User: The target is phosphoserine phosphatase 2 from Vibrionales.

Target sequence: MNKIRTKNIYLVRHGKVLGEAALNGKTDVLVDASLQDEICAEITALPVKFDAVATSPLRRCYDLAERAAQAKSIALQSIDELQEMNFGDVDGVPFDLLSDQWDSLESFWQDPANHQLAGAESLQAFHQRVIQGWSQLISCTNDNTLLVTHGGVIRMILAYCLDIDWKKPTLYSNLAIGNASLTHIQITQTDDNNYISVKVIGQPLLAT

Starting binder sequence: MTEKERNEALYNYLKDLAEKYYAIAKADNAPEKYIKAYEDLKEELAKAEGASSEKLQAIKEKVFKVIMKTEGFKFG

Computed backbone of the complex, before any changes:
Amino acid sequence: MNKIRTKNIYLVRHGKVLGEAALNGKTDVLVDASLQDEICAEITALPVKFDAVATSPLRRCYDLAERAAQAKSIALQSIDELQEMNFGDVDGVPFDLLSDQWDSLESFWQDPANHQLAGAESLQAFHQRVIQGWSQLISCTNDNTLLVTHGGVIRMILAYCLDIDWKKPTLYSNLAIGNASLTHIQITQTDDNNYISVKVIGQPLLAT
Amino acid sequence: MTEKERNEALYNYLKDLAEKYYAIAKADNAPEKYIKAYEDLKEELAKAEGASSEKLQAIKEKVFKVIMKTEGFKFG
């Protein structure tokens, strides 16, 4: 007889970052401390008893996850593979300061699987490491896990769970995963299989 | 395609692109400065039919820059 175990992963995209509009991947931009407190309050008010907190190591995620873990005295782990895509030479550079990179940015936006930005990781490498980080998280969690991560990471995880082609540009342009939003993925494990149900996608945590 | 035909195709593409992303930005309640930027670009494009390749390329860069400012937040 198969033993059935159910895990719930609650994915939160970090809040709105400080600074000018830019493509922020590896650049360690911050979220305002009062906004981190506000998001944390909404997380801790959820009708969910979390037993683990996982996070991207980048401060826009980590600073929120640390607050949530401390508020409920929950173990916190950092997963390097769940950081945002590295955008290379344009990473963290305000769009207003870019000059000769716009053709490459347009090509990337239109078809990111086939147009790697200079100094960036490829979309394929990003996909591979996100799936590795996701698998690691699933293997080491039990009941209810909070994951604080990034918009690109959540989209890659959803594509994996729903068997969506991660190379399609519309996964990134048309799937809304807002700042401070909740995505809920349920995993039902038997001895032989993992069955995945996506319960919520991109639900805002904050009143607009 | 002749240069004139290429320019006309680019003009029509930019006009459609600006209209699409203006509509999306309004629906998303994007910051007013970007809504105004789209309105200014649409006005500029309304006057740019028959424009040179150089002028259309400059407009393309402006259009794409505003698109990235309103849509680039979806990464990160």

Model: All structures and outcomes discussed here are computed by a model, not measured in experiments.

User: The first design changes the binder's F to Y at position 75, a loop residue resting against the target's L23, F87, W109 and Y172. What happens?

Model: Predicted binding is about the same, so the starting sequence remains the working design. Y75 keeps those partners except F87, and binder E71 leaves target W109. The added hydroxyl seems tolerated without offering anything.

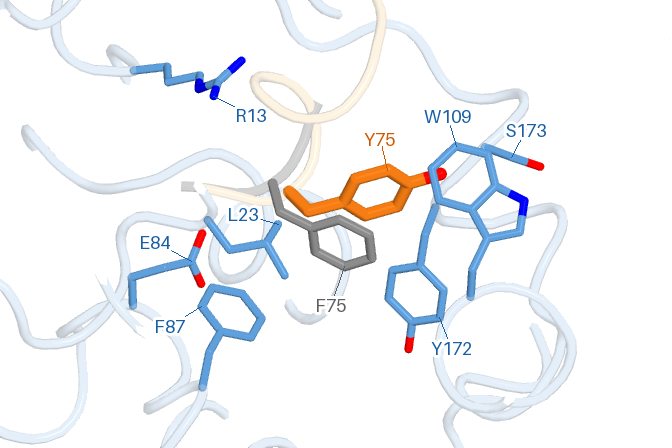
F to Y at position 75 near target L23, F87, W109 and Y172, with the old side chain gray, the new one orange and target residues blue. Throughout, dashed lines are the polar contacts of just the one model drawn; only those that persist from model to model count as bonds in the text.

User: What about F to Y at position 64, K to R at 65 and K to E at 74? F64 lies against the target's W102, L105, E106 and W109, K65 touches W102, and K74 hydrogen-bonds with R155 and S173.

Model: Together they are predicted to impair binding severely. The model cannot place this binder reliably, so no contacts point to a cause.

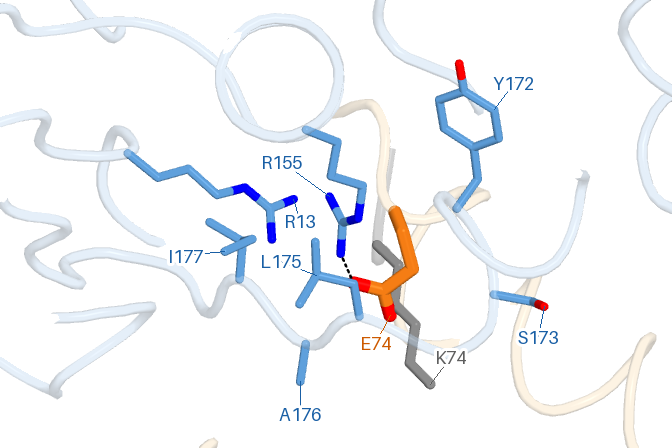
K to E at position 74, with target R155, Y172 and S173.

User: And G to N at position 76? The glycine's backbone hydrogen-bonds to the target's R13, H14, E84 and G151.

Model: Predicted binding hardly changes, and the mutation is not kept. N76 preserves those bonds and adds others to the backbone of target A22 and N24. There appears to be room for a side chain, though this one brings no net gain.

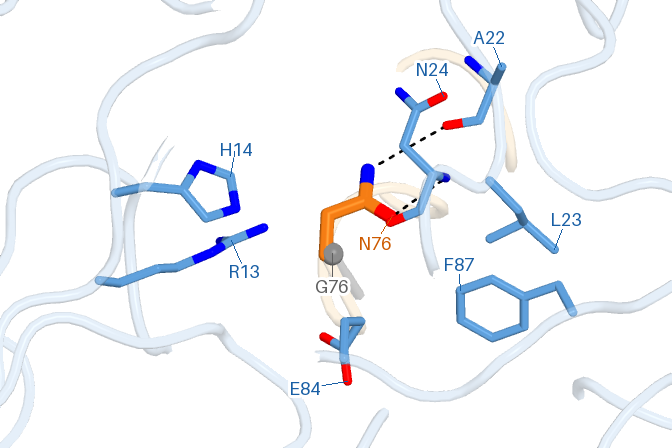
G to N at position 76, with target R13, H14, A22, N24 and E84.

User: Suppose we change F to L at position 64, in the third helix, where the ring meets the target's W102, L105, E106 and W109.

Model: This is predicted to improve binding and becomes the working design. L64 touches only W102 and E106, and binder F75 leaves W109. However, binder Y13 gains a hydrogen bond to target E106, Y21 reaches W109, and K65 reaches F95. The smaller hydrophobic side chain may let the helices settle closer.

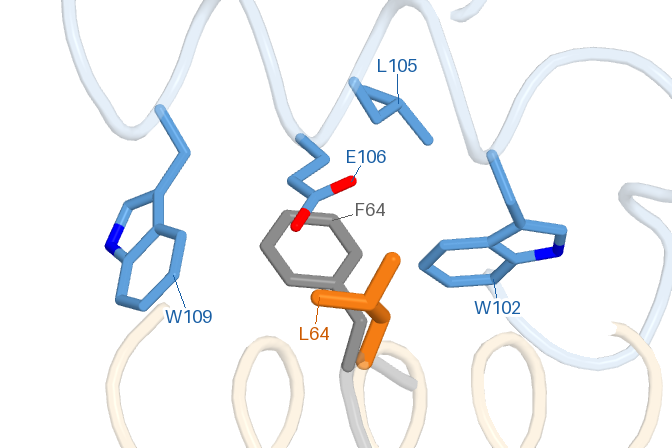
F to L at position 64, with target W102, L105, E106 and W109.

User: Next come Y to L at position 13, F to I at 73 and G to H at 76. Binder Y13 hydrogen-bonds to target E106 and Q110, and the backbones of F73 and G76 both bond to target R13.

Model: The combination is predicted to impair binding badly, leaving no dependable placement. Leucine cannot make the tyrosine's hydrogen bonds, but either loop mutation could also be responsible.

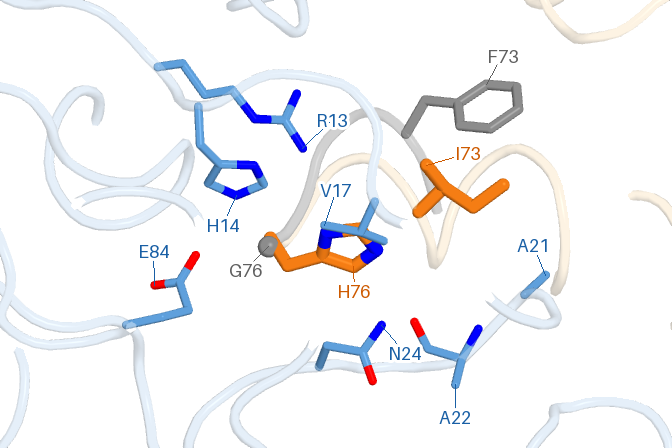
G to H at position 76 and F to I at 73, with target R13, H14 and E84.

User: What does L to A at position 64 do? The leucine sits against target W102 and E106.

Model: This mutation alone is predicted to impair binding greatly, and the binder's position becomes uncertain. Alanine probably leaves a gap beside W102. Since leucine also outperforms phenylalanine, an intermediate size seems to fit best.

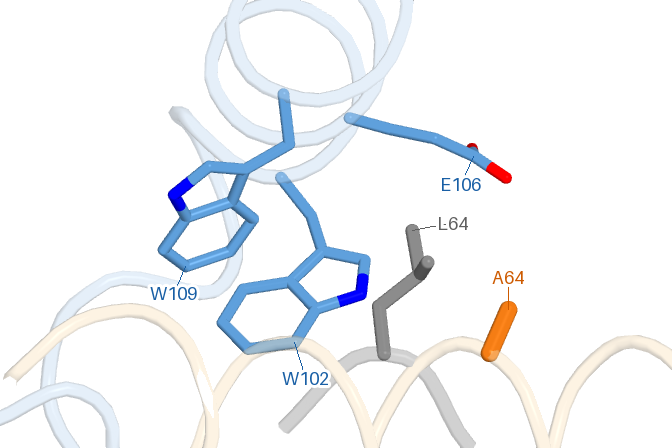
L to A at position 64, with target W102, E106 and W109.

User: How about L to A at position 17, I to S at 67 and K to E at 69? L17 grazes target W109, I67 rests on it, and K69 touches target A21 and forms a salt bridge with D96.

Model: Predicted binding falls sharply, with no trustworthy arrangement of the complex. Less hydrophobic cover for W109 and a negative charge facing D96 are both plausible causes.

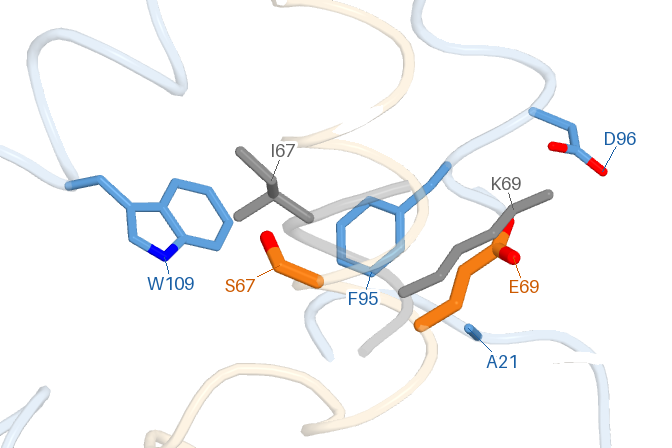
K to E at position 69 and I to S at 67, with target D96 and W109.

User: Consider K to L at position 65. The lysine lies along target F95 and W102 and forms a salt bridge with D96.

Model: That is predicted to impair binding. L65 still meets both rings but cannot pair with D96. Binder Y13, K60 and L64 also lose contacts with target E106, D103 and W102, respectively. Lysine probably suits this spot by combining a greasy stem with a charged tip.

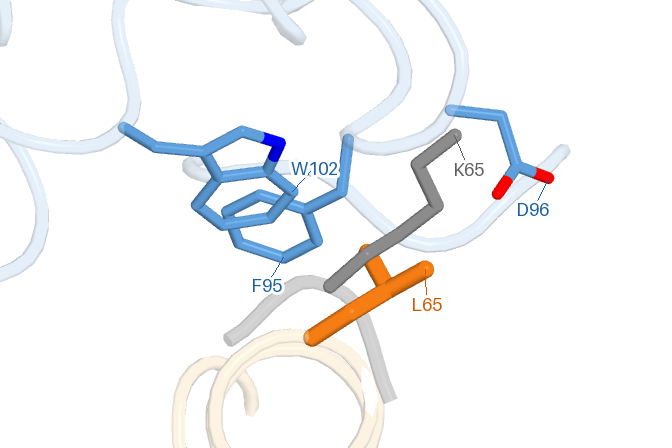
K to L at position 65, with target F95, D96 and W102.

User: What if we combine L to F at position 64, K to W at 65 and F to A at 75? L64 and K65 share target W102, K65 pairs with D96, and F75 touches Y172.

Model: The model predicts much weaker binding. F64 and W65 both reach target L105, but the D96 salt bridge goes, binder M68 leaves W102, and A75 only brushes its neighbours. Extra bulk on the helix apparently cannot offset these losses.

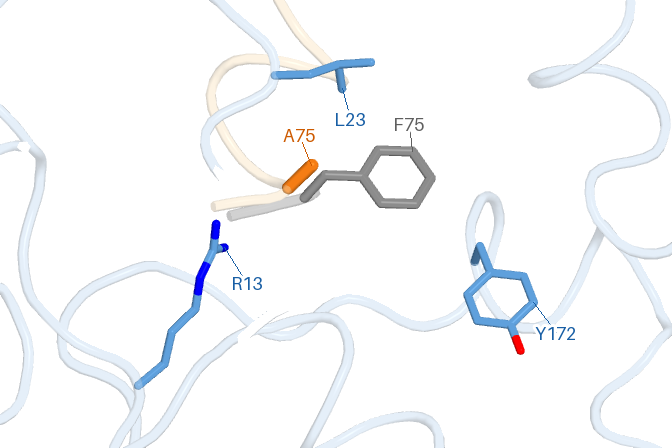
F to A at position 75, with target R13, L23 and Y172.

User: Take K to Y at position 65, K to H at 69 and K to Q at 74. K65 and K69 form salt bridges with target D96, while K74 bonds to R155 and S173.

Model: This design is predicted to impair binding heavily. Y65 hydrogen-bonds to D96, H69 touches target A21 and F95, and Q74 bonds to R155 but leaves S173. Losing the charge pairing with D96 may be the main cost, though it is not isolated here.

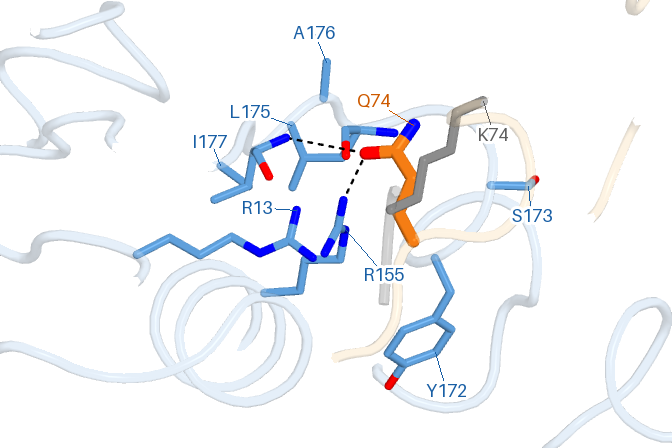
K to Q at position 74, with target R155, Y172 and S173.

User: And Y to R at position 13, K to L at 65 and M to D at 68? Binder Y13 bonds to target E106 and Q110, K65 pairs with D96, and M68 nestles among F95, W102 and W109.

Model: These mutations are predicted to impair binding. Binder R13 forms a salt bridge with E106, while binder K60 loses its own. D68 hydrogen-bonds to W109 but leaves W102, and its charge may sit poorly among the rings. L65 is already unfavorable alone, so the others' effects are unclear.

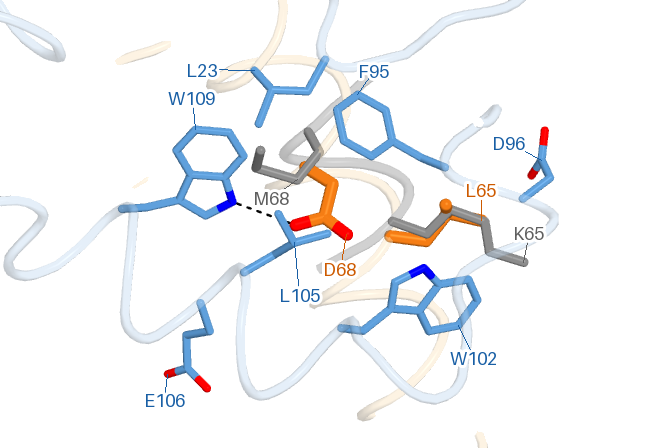
M to D at position 68 and K to L at 65, with target F95, D96, W102 and W109.

User: What follows from M to F at position 68, K to R at 74 and G to Q at 76? M68 touches target F95, W102 and W109, K74 bonds to R155 and S173, and G76 bonds to R13, H14, E84 and G151.

Model: They are predicted to improve binding greatly, giving a new working design. F68 keeps the methionine's partners and adds L105. R74 retains the backbone bond to R155. Q76 keeps only R13 of the glycine's partners, but bonds to the backbone of target A22 and N24 and lies against L23 and F87. Fuller packing at both sites could explain the gain, though no single mutation can be credited.

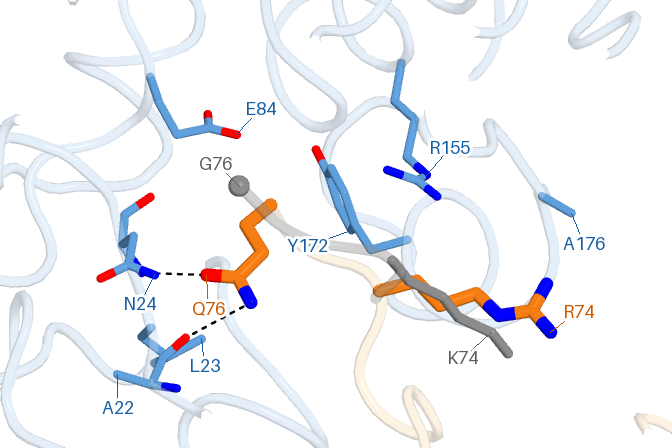
G to Q at position 76 and K to R at 74, with target A22, L23, N24 and R155.

User: Now Q to N at position 76, shortening the side chain that reaches target A22, L23, N24 and F87?

Model: Shortening it is predicted to impair binding. N76 still bonds to A22 and N24 but loses the packing on L23 and F87, and binder R74 sits near the like-charged target R155. Glutamine's extra reach seems useful, consistent with asparagine doing no better than glycine.

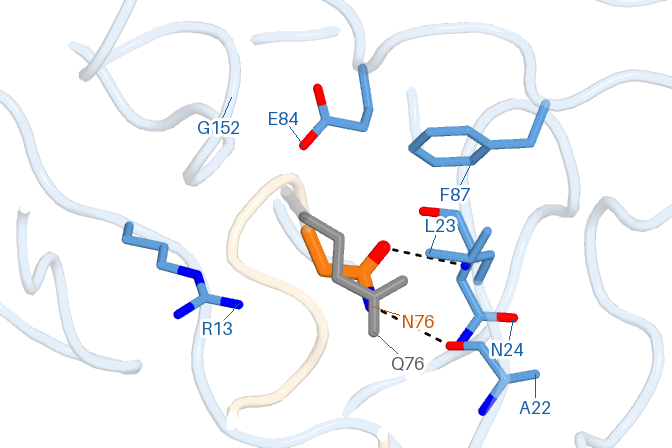
Q to N at position 76, with target A22, L23, N24 and F87.

User: What about E to M at position 61, K to R at 65 and F to L at 68? All three touch target W102. K65 also pairs with D96, and F68 meets F95, L105 and W109.

Model: A large drop in binding is predicted. M61 and R65 touch only W102, so this salt bridge to D96 vanishes despite arginine's charge. L68 loses L105 and W109, suggesting that it underfills the site, although the mutations' effects cannot be separated.

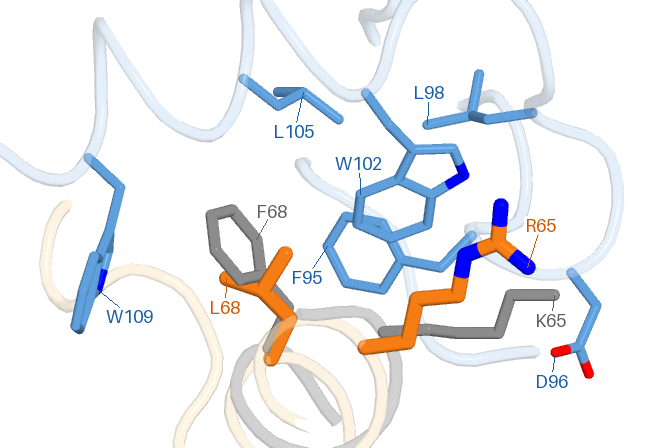
F to L at position 68 and K to R at 65, with target F95, D96, W102 and W109.

User: Another design has L to A at position 64, K to E at 69 and F to M at 75. L64 meets target W102, E106 and W109, and K69 pairs with D96. F75 now occupies a pocket of target M85, F87, F108, P112, L123 and Y172.

Model: It is predicted to impair binding drastically, and no reliable complex emerges. A64 was very damaging alone, so this says little about methionine in the pocket.

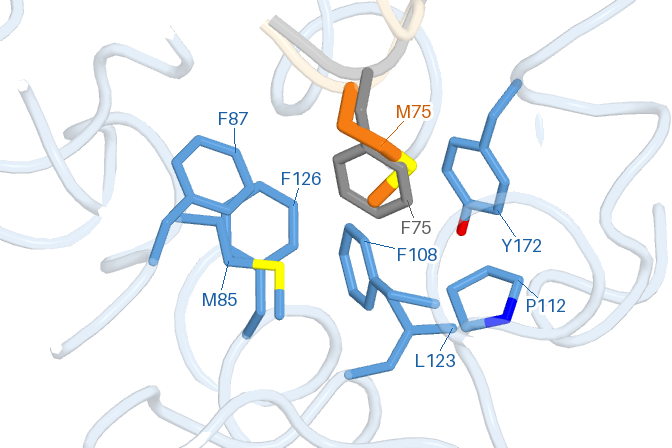
F to M at position 75, with target M85, F87, F108, L123 and Y172.

User: And Y to S at position 21, E to W at 61 and F to V at 75? Binder Y21 leans on target W109, E61 touches W102, and F75 fills that pocket.

Model: Predicted binding is far weaker, and the model finds no convincing fit. Removing two aromatic rings may cost too much packing, or W61 may crowd W102.

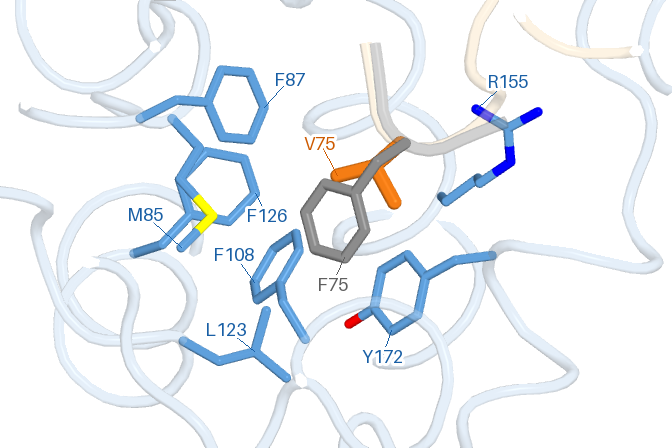
F to V at position 75, with target F87, F108, L123 and Y172.

User: What happens with I to L at position 24, E to H at 61 and G to Y at 72? Binder I24 has no lasting target contact, E61 touches target W102, and G72's backbone bonds to W109.

Model: This set is predicted to improve binding and becomes the working design. H61 stays on W102 and hydrogen-bonds to target D103, as binder Q57 lets go of it. L24 still has no steady partner, and Y72 only skims W109 and S173. Binder R74 gains bonds to the backbone of target Y172 and S173. Removing a negative charge near D103 may help, as may a reseated loop, but neither is isolated.

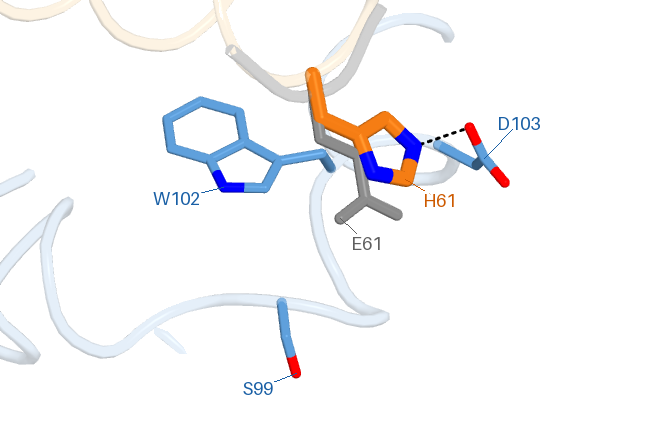
E to H at position 61, with target S99, W102 and D103.

User: How does F to I at position 75 fare? The ring contacts target M85, F87, F108, L123, F126, G152 and Y172.

Model: It is predicted to impair binding, so F75 stays. I75 keeps F87, F108, Y172 and a backbone bond to G152, but misses M85, L123 and F126, and binder F73 leaves target L23. The shorter, branched side chain probably cannot fill the pocket.

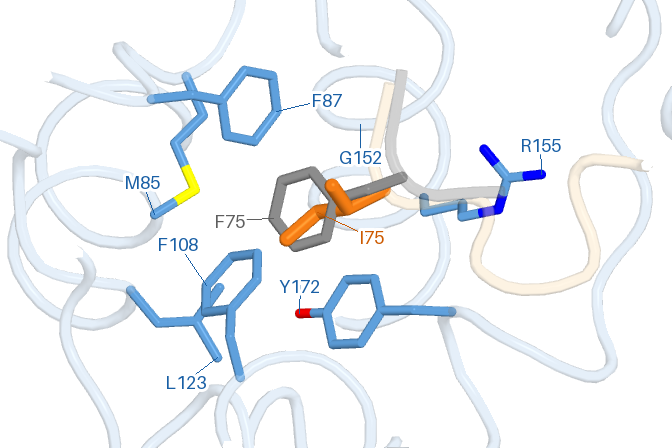
F to I at position 75, with target M85, F87, F108, L123 and Y172.

User: Which design is best overall?

Model: The working design, carrying L24, H61, L64, F68, Y72, R74 and Q76. It is predicted to bind far better than the start, with a confidently modelled interface.

Final sequence: MTEKERNEALYNYLKDLAEKYYALAKADNAPEKYIKAYEDLKEELAKAEGASSEKLQAIKHKVLKVIFKTEYFRFQ

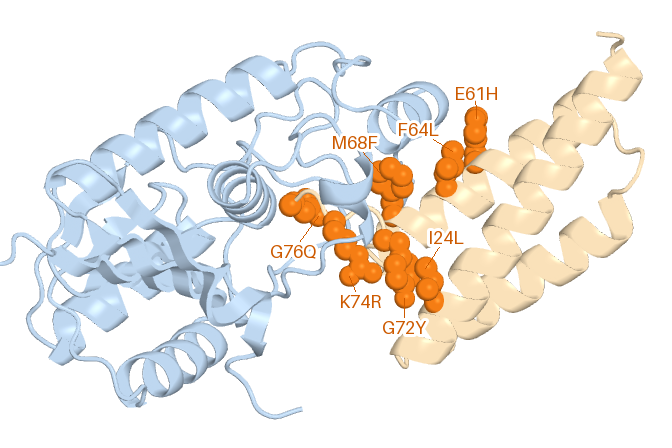
The final complex, with the target pale blue, the binder pale orange and side chains that differ from the start as orange spheres.

User: What does this target want from a binder?

Model: The predictions favor hydrophobic cover over the target's F95, W102, L105 and W109. The binder supplies it through a medium-sized leucine at 64 and an aromatic ring at 68, supported by L17, Y21, I67 and F73. Around that patch, they favor binder lysines at 60, 65 and 69 and hydrogen-bonding Y13 and H61, facing the acidic target residues D96, D103 and E106.

In the binder's terminal loop, they favor phenylalanine at 75 for the pocket around target F87, F108 and Y172, and glutamine at 76 to reach target A22, L23 and N24. Position 74 contributes mostly through hydrogen bonds involving backbone atoms.

The clearest things to avoid are alanine or phenylalanine at 64, leucine at 65, isoleucine at 75 and shortening Q76 to asparagine. Acidic residues at 68, 69 and 74 also look unfavorable, but that prediction rests only on combined mutations.